The part of Drosophila PLK4 (serine/threonine-protein kinase PLK4) that this nanobody covers is a mixed surface: a largely greasy helical stretch with one prominent arginine, bordered by a charged loop. Every pose and every effect on binding below is a structural model's prediction, plausible but not tested in the lab.

Target sequence: GPMGQNIPIKRINVPEIGIATELSHGVVQVQFYDGSVVSVIPSMQGGGITYTQPNGTSTHFGKGDDLPFPVRDRVGQIPNIQLKLKTAPLLGS
Starting nanobody: EVQLQESGGGLVQAGGSLRLSCAASGRTDIITSVGWFRQAPGKEREFVAEILLFVDSTYYADSVKGRFTISRDNAKNTVYLQMNSLKPEDTAVYYCAAKVLGGNDYDYWGQGTQVTVSS

Predicted starting complex, target first:
């Protein structure tokens, strides 16, 4: 069944930023208005983040990596987005 | 609230090294980022480095890349700035600062520690 898959369990619109989605295994994805995506990987799954450009090119940034400014700007917004996701209802509830 | 205290400043010859510490206390559970800033006399405060605590990712001003390293010790609620290959232009008061959940700005600041680099 779908409980073994990494499926969306929460989704919110974040004004002026984009759409944030929490997946069932704890990954948080934020799709920004420009089409870029930041995926936050839980520490139990290796940690770090993946940045996907609008053209589909992905780069992974691990612990201690220096972030380019556009990535750093987007990643810096994640803790507040995660706080908003905490109170969001589960999808299909 | 959050309190921050810098230490490790001092007088050092050009080419030398110093390590600054930023000890956090109070509501440390809500800190999301720690940054280092510096201010020379008569100049505006400038960004030096930051660490985003939830991923330990870092960002540096161009003027310090390759010479300075920001890091943290999870057990001690302490962030470090290792400063190598110091130059006279690095002379300033160094401040650590913190962002917290719910905010977008560095709202909490230490009192500063003086770094003086002699030629």
């Amino acid at each position: 069944g779908p409980m073994g898959q990494n499926i969306p369990i929460k989704r919110i619109n974040v004004p002026e930023i984009g759409i944030a989605t929490e997946l069932s295994h704890g990954v948080v994805q934020v799709q920004f208005y420009d089409g870029s995506v930041v995926s936050v990987i839980p520490s139990m799954q290796g940690g770090g983040i993946t940045y996907t450009q609008p053209n589909g090119t992905s780069t992974h940034f691990g612990k201690g990596d220096d972030l380019p400014f556009p990535v750093r700007d987007r990643v810096g917004q994640i803790p507040n987005i995660q706080l908003k996701l905490k109170t969001a209802p589960l999808l299909g509830s | 609230e959050v309190q921050l205290q810098e230490s490790g400043g001092g007088l050092v010859q050009a080419g030398g090294s110093l390590r600054l510490s930023c000890a956090a206390s109070g509501r440390t559970d809500i800190i999301t980022s720690v940054g280092w800033f510096r201010q020379a006399p008569g100049k505006e405060r400038e960004f030096v480095a930051e660490i985003l605590l939830f991923v330990d990712s870092t960002y540096y001003a161009d003027s310090v890349k390759g010479r300075f390293t920001i890091s943290r010790d999870n057990a001690k609620n302490t962030v470090y700035l290792q400063m190598n290959s110091l130059k006279p232009e690095d002379t300033a008061v160094y401040y650590c600062a913190a962002k917290v959940l719910g905010g977008n700005d560095y709202d909490y600041w230490g009192q500063g520690t003086q770094v003086t680099v002699s030629s």

Numbering is sequential along each chain. In the starting model, CDR2 does most of the work. The binder's F54 sits on the target's V40, I78 and P79, L52 on V75, and Y59 on F69 and R72, while E50 forms a salt bridge with R72. D56 and S57 lie against K63 and L67, and T58 pairs backbone to backbone with D65 and L67. T32 in CDR1 and L101 in CDR3 touch P79. The backbones of G102 and G103 hydrogen-bond to N80, as does N104.

## Trial 1: D56->W and G102->W

The short version for D56->W with G102->W: likely much worse binding. The starting design stays the best design so far. D56 rests on the target's K63 in CDR2, and G102 offers its backbone to N80 from CDR3. With both tryptophans in place, the model finds no placement it trusts. Bulk at the glycine may be the problem, but the pair can't be separated here.

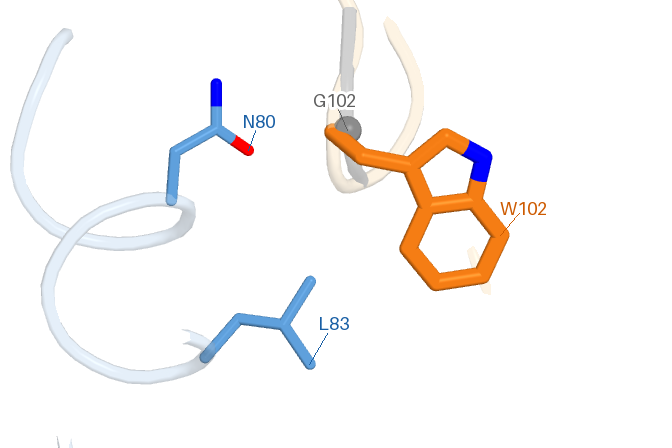
Close-up of G102->W laid onto the earlier design's pose, with the old side chain gray, the new one orange and target residues N80 and L83 blue. The close-ups each come from a single predicted structure, whose polar contacts are dashed; the text follows the consensus of the predictions, so the two can differ.

## Trial 2: G102->L

G102->L makes predicted binding much weaker, so it is dropped. This is a single mutation at the CDR3 glycine whose backbone hydrogen-bonds to the target's N80. The leucine variant has no reliable modelled pose, so that contact can't be counted on. The likely reason is size: glycine has no side chain to accommodate, and leucine does.

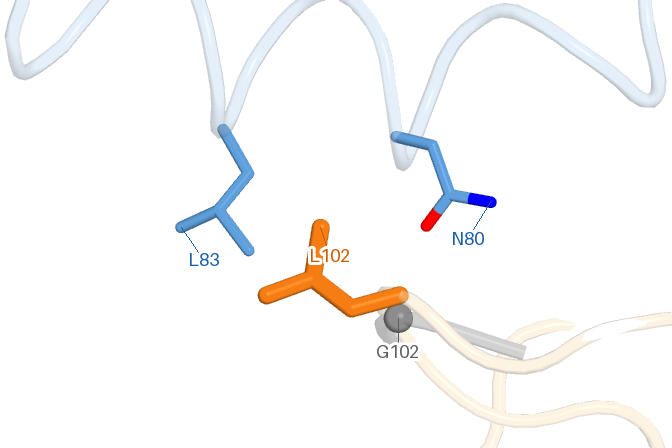
Close-up of G102->L, with target residues N80 and L83.

## Trial 3: G102->N and G103->E

The interaction made by the G102->N, G103->E variant is predicted to lose a great deal of strength against the best design so far, which stays unchanged. Both glycines give backbone hydrogen bonds to the target's N80, and neither replacement is placed with confidence. Asparagine is polar where leucine is greasy, so polarity alone doesn't seem to rescue position 102, though E103 may share the blame.

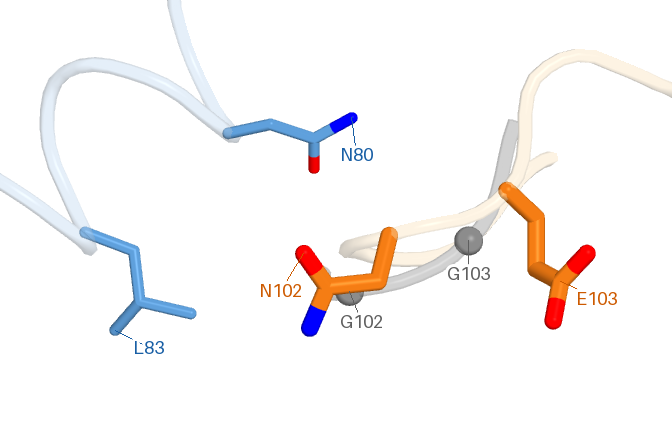
Close-up of G102->N and G103->E, with target residues N80 and L83.

## Trial 4: S57->G and G102->L

The entry for S57->G with G102->L lists its predicted effect on binding as strongly unfavorable, and neither mutation is kept. S57 touches the target's L67 from CDR2; G102 is the glycine facing N80. The model again can't settle on a pose. G102->L does just as badly alone, so this says little about S57->G.

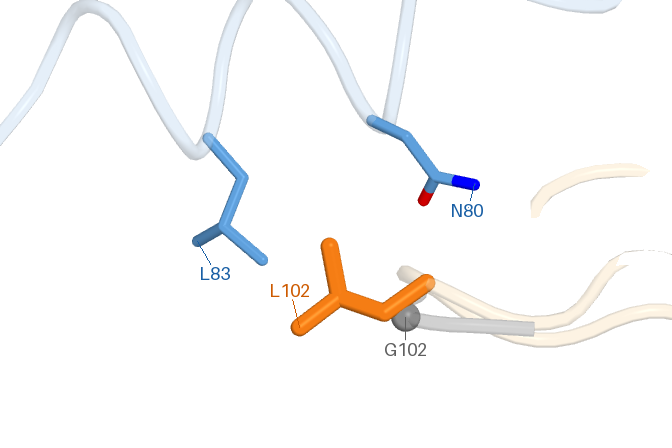
Close-up of G102->L laid onto the earlier design's pose, with target residues N80 and L83.

## Trial 5: G102->T

There is reason to expect that G102->T makes binding to the target much weaker, and the best design so far is still the start. Threonine is smaller than leucine or tryptophan, yet the model still has no dependable pose to offer in place of the backbone contact with N80. The inference is that even a modest side chain is too much here.

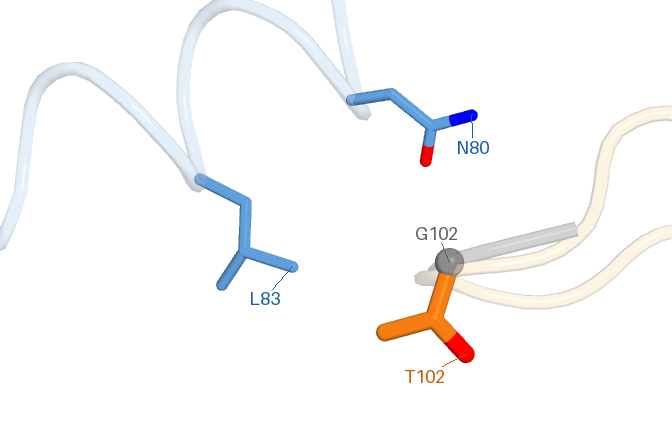
Close-up of G102->T laid onto the earlier design's pose, with target residues N80 and L83.

## Trial 6: S57->A and Y59->F

The short version for S57->A with Y59->F: likely better binding. Both are carried forward. In CDR2, A57 keeps the contact with the target's L67 that S57 had. F59 keeps F69 and R72 and adds P68, while the binder's framework F47 now reaches R72 too. Losing two hydroxyls probably suits these largely apolar contacts, but the trial doesn't show which mutation matters more.

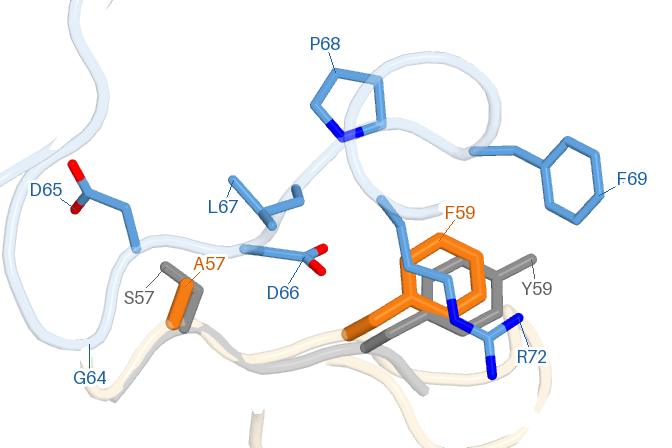
Close-up of Y59->F and S57->A, with target residues including L67, P68, F69 and R72.

## Trial 7: F54->Y

F54->Y makes predicted binding much weaker, and F54 stays. This CDR2 ring sits among the target's V40, V75, I78 and P79. Y54 gains a hydrogen bond to the backbone of V75 but loses V40, and elsewhere F59 lets go of P68 and F47 of R72. Adding a polar group to a greasy site is a plausible cost that one hydrogen bond doesn't repay.

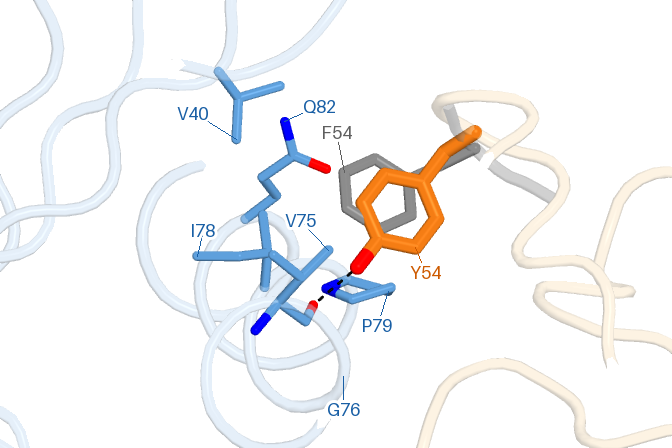
Close-up of F54->Y, with target residues including V40, V75, I78 and P79.

## Trial 8: V55->M

The interaction made by the V55->M variant is predicted to gain strength over the best design so far, and M55 is carried forward. V55, in CDR2, makes only slight contact with the target's I49, K63 and V75. M55 settles against G48, I49, F61 and G62, and its backbone pairs with that of G64. F59 loses P68 in exchange. A longer apolar side chain likely fills space that valine leaves open.

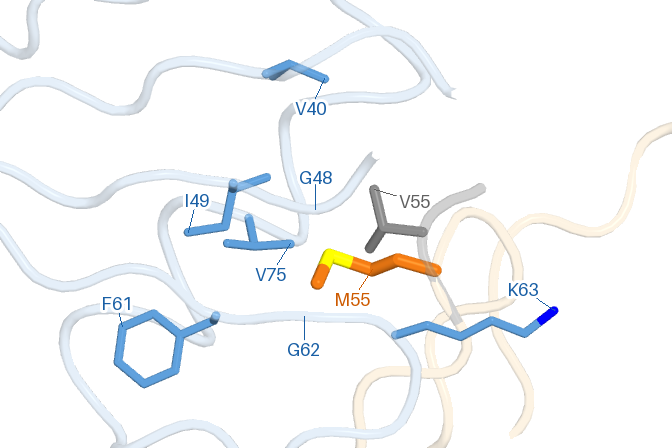
Close-up of V55->M, with target residues including G48, I49, F61 and G62.

## Trial 9: F54->L and G103->D

The entry for F54->L with G103->D lists its predicted effect on binding as unfavorable, and both are dropped. F54 touches the target's I49, V75, I78 and P79; L54 keeps only I78. D103 still makes the backbone hydrogen bond to N80, but the binder's D56 loses its salt bridge with K63. Leucine's smaller size may explain the lost contacts, though the aspartate could also contribute.

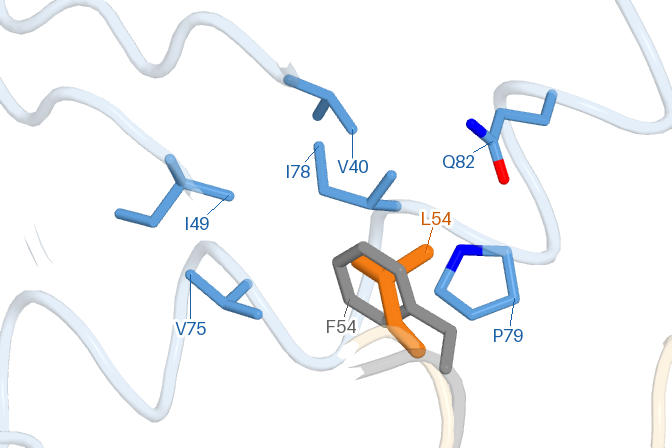
Close-up of F54->L, with target residues including I49, V75, I78 and P79.

## Trial 10: L52->E and N104->G

There is reason to expect that L52->E with N104->G makes binding to the target much weaker, so the best design so far keeps L52 and N104. L52 sits on the target's V75 from CDR2, and E52 only grazes V75 and P79. In CDR3, N104's light contact with Q77 and N80 disappears with glycine. D56 also loses K63, and T58 loses its backbone bond to D65. A charge facing valine is a likely handicap, but the two mutations aren't separated.

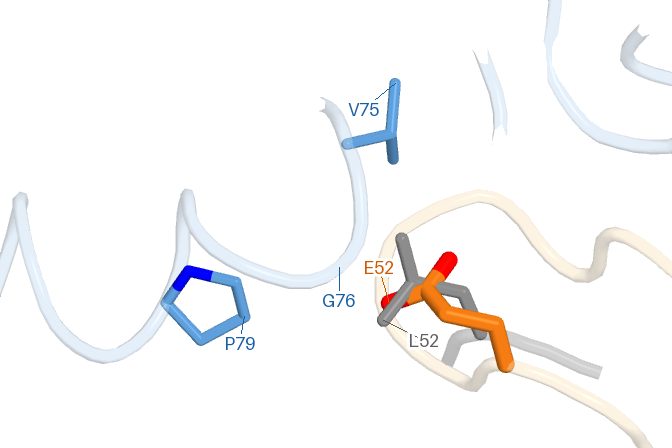
Close-up of L52->E, with target residues V75, G76 and P79.

## Trial 11: F59->D and L101->T

The short version for F59->D with L101->T: likely much worse binding. Neither is kept. D59 still touches the target's R72, but no salt bridge appears in the model. In CDR3, T101 keeps L83 and loses P79. The damage spreads: L52 leaves V75, and T58 loses its backbone bonds to D65 and L67. Both replacements are smaller and more polar, which probably hurts, in shares that can't be told apart.

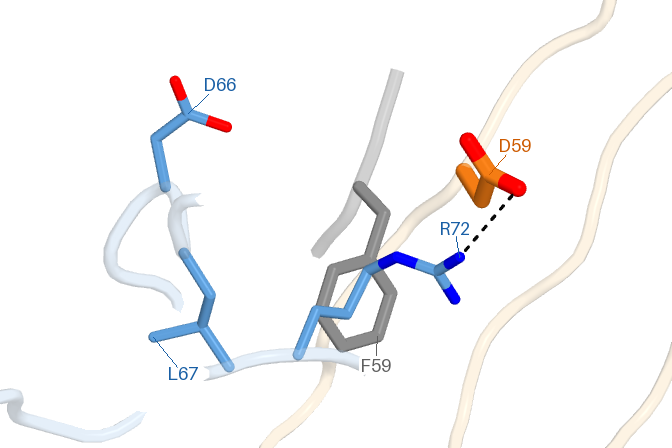
Close-up of F59->D, with target residues D66, L67 and R72.

## Trial 12: L52->F

L52->F makes predicted binding stronger, and F52 is carried forward. Where L52 touches only the target's V75, F52 spans L67, R72, V75 and G76. F59 regains P68, although D56 loses its salt bridge with K63. The larger apolar ring likely covers more of the surface at the middle of CDR2.

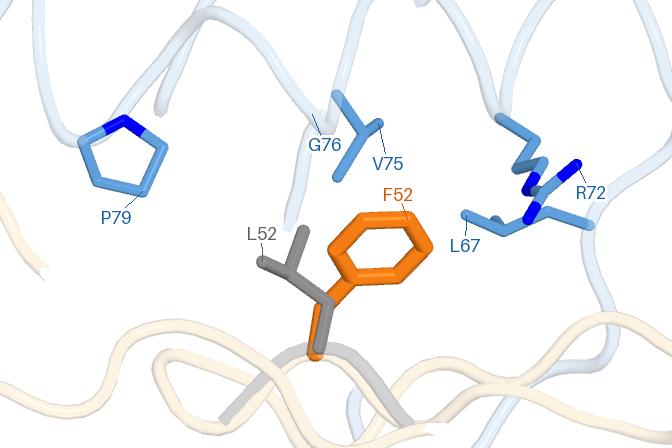
Close-up of L52->F, with target residues including L67, R72, V75 and G76.

## Trial 13: F59->R

The interaction made by the F59->R variant is predicted to lose a great deal of strength against the best design so far, which keeps F59. That ring touches the target's P68, F69 and R72; R59 holds only R72. E50 loses its salt bridge with R72, F47 loses R72, and F52 loses L67. Putting a positive charge beside the target's own arginine is the likely fault.

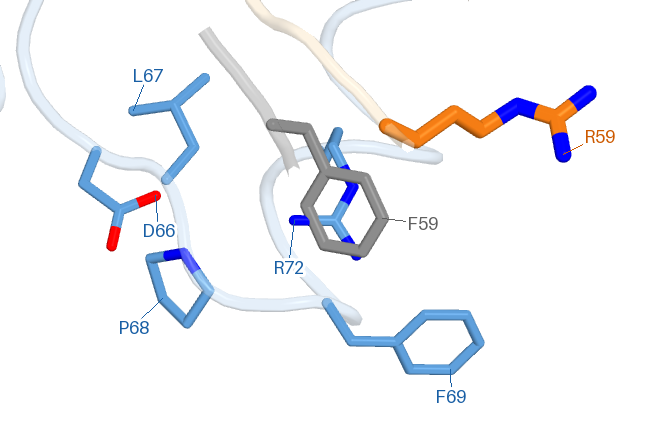
Close-up of F59->R, with target residues including P68, F69 and R72.

## Trial 14: F52->H

The entry for F52->H lists its predicted effect on binding as strongly unfavorable, and F52 stays. Histidine gains a hydrogen bond to the backbone of the target's R72 and keeps V75, but the contacts with L67 and G76 go. It is still aromatic, so the likely trouble is its smaller, more polar ring.

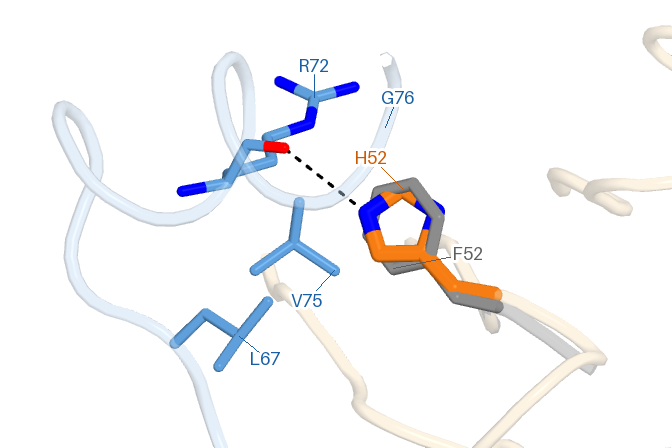
Close-up of F52->H, with target residues L67, R72, V75 and G76.

## Trial 15: F52->L and Y106->L

There is reason to expect that F52->L with Y106->L makes binding to the target weaker, and neither is kept. L52 falls back to V75 alone. In CDR3, Y106's faint contact with R72 vanishes, and the binder's K99 now sits near that arginine, like charge to like. L101 does gain L83. The smaller side chain at 52 fits the loss, but Y106->L may add to it.

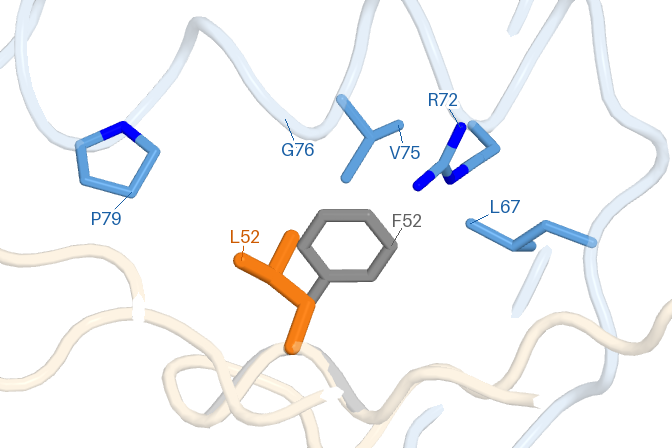
Close-up of F52->L, with target residues including L67, R72, V75 and G76.

## Trial 16: T32->F and D107->A

The short version for T32->F with D107->A: likely better binding. Both are carried forward. In CDR1, F32 touches the target's P79, just as T32 did, with a larger apolar surface that may help. Position 107, in CDR3, has no steady target contact before or after. F54 gains P79 and loses I49. The contacts don't settle which mutation deserves the credit.

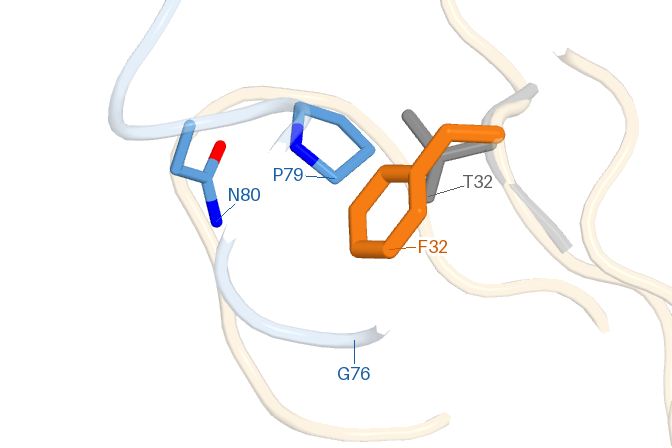
Close-up of T32->F, with target residues G76, P79 and N80.

## The final design

The design from trial 16 is the overall best, predicted to bind far better than the start, with a confidently modelled interface. It carries T32->F, L52->F, V55->M, S57->A, Y59->F and D107->A.

Final nanobody: EVQLQESGGGLVQAGGSLRLSCAASGRTDIIFSVGWFRQAPGKEREFVAEIFLFMDATFYADSVKGRFTISRDNAKNTVYLQMNSLKPEDTAVYYCAAKVLGGNDYAYWGQGTQVTVSS

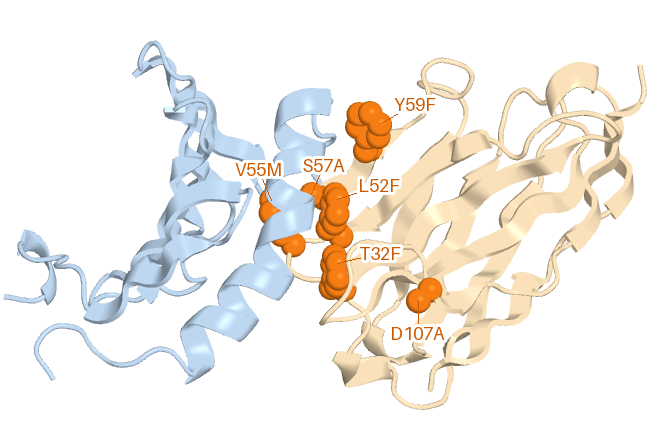
The whole final complex, with the target pale blue, the binder pale orange, and side chains that differ from the start shown as orange spheres.

## What this target wants from a binder

The predictions favor a CDR2 rich in large, apolar side chains. Position 52 does best with phenylalanine, which covers L67, R72, V75 and G76; histidine alone is much worse, and leucine and glutamate also fail, though each came with a second mutation. Position 54 favors phenylalanine against V75, I78 and P79: tyrosine alone costs a lot, and leucine falls short in a pair. Methionine at 55 fills the space by G48, I49, F61 and G62.

Position 59 favors phenylalanine over P68, F69 and R72. Avoid arginine there, and be wary of aspartate, tested only alongside L101->T. R72 is better met by E50's salt bridge and by aromatic rings than by added positive charge.

In CDR3, keep G102: leucine and threonine each fail alone, and every pair that replaces it fails too. G103 also gives N80 a backbone bond, but its replacements were only tried in pairs, so the case for keeping it is weaker. The same caution covers alanine at 57 and phenylalanine at 32, which look favorable but never stood alone.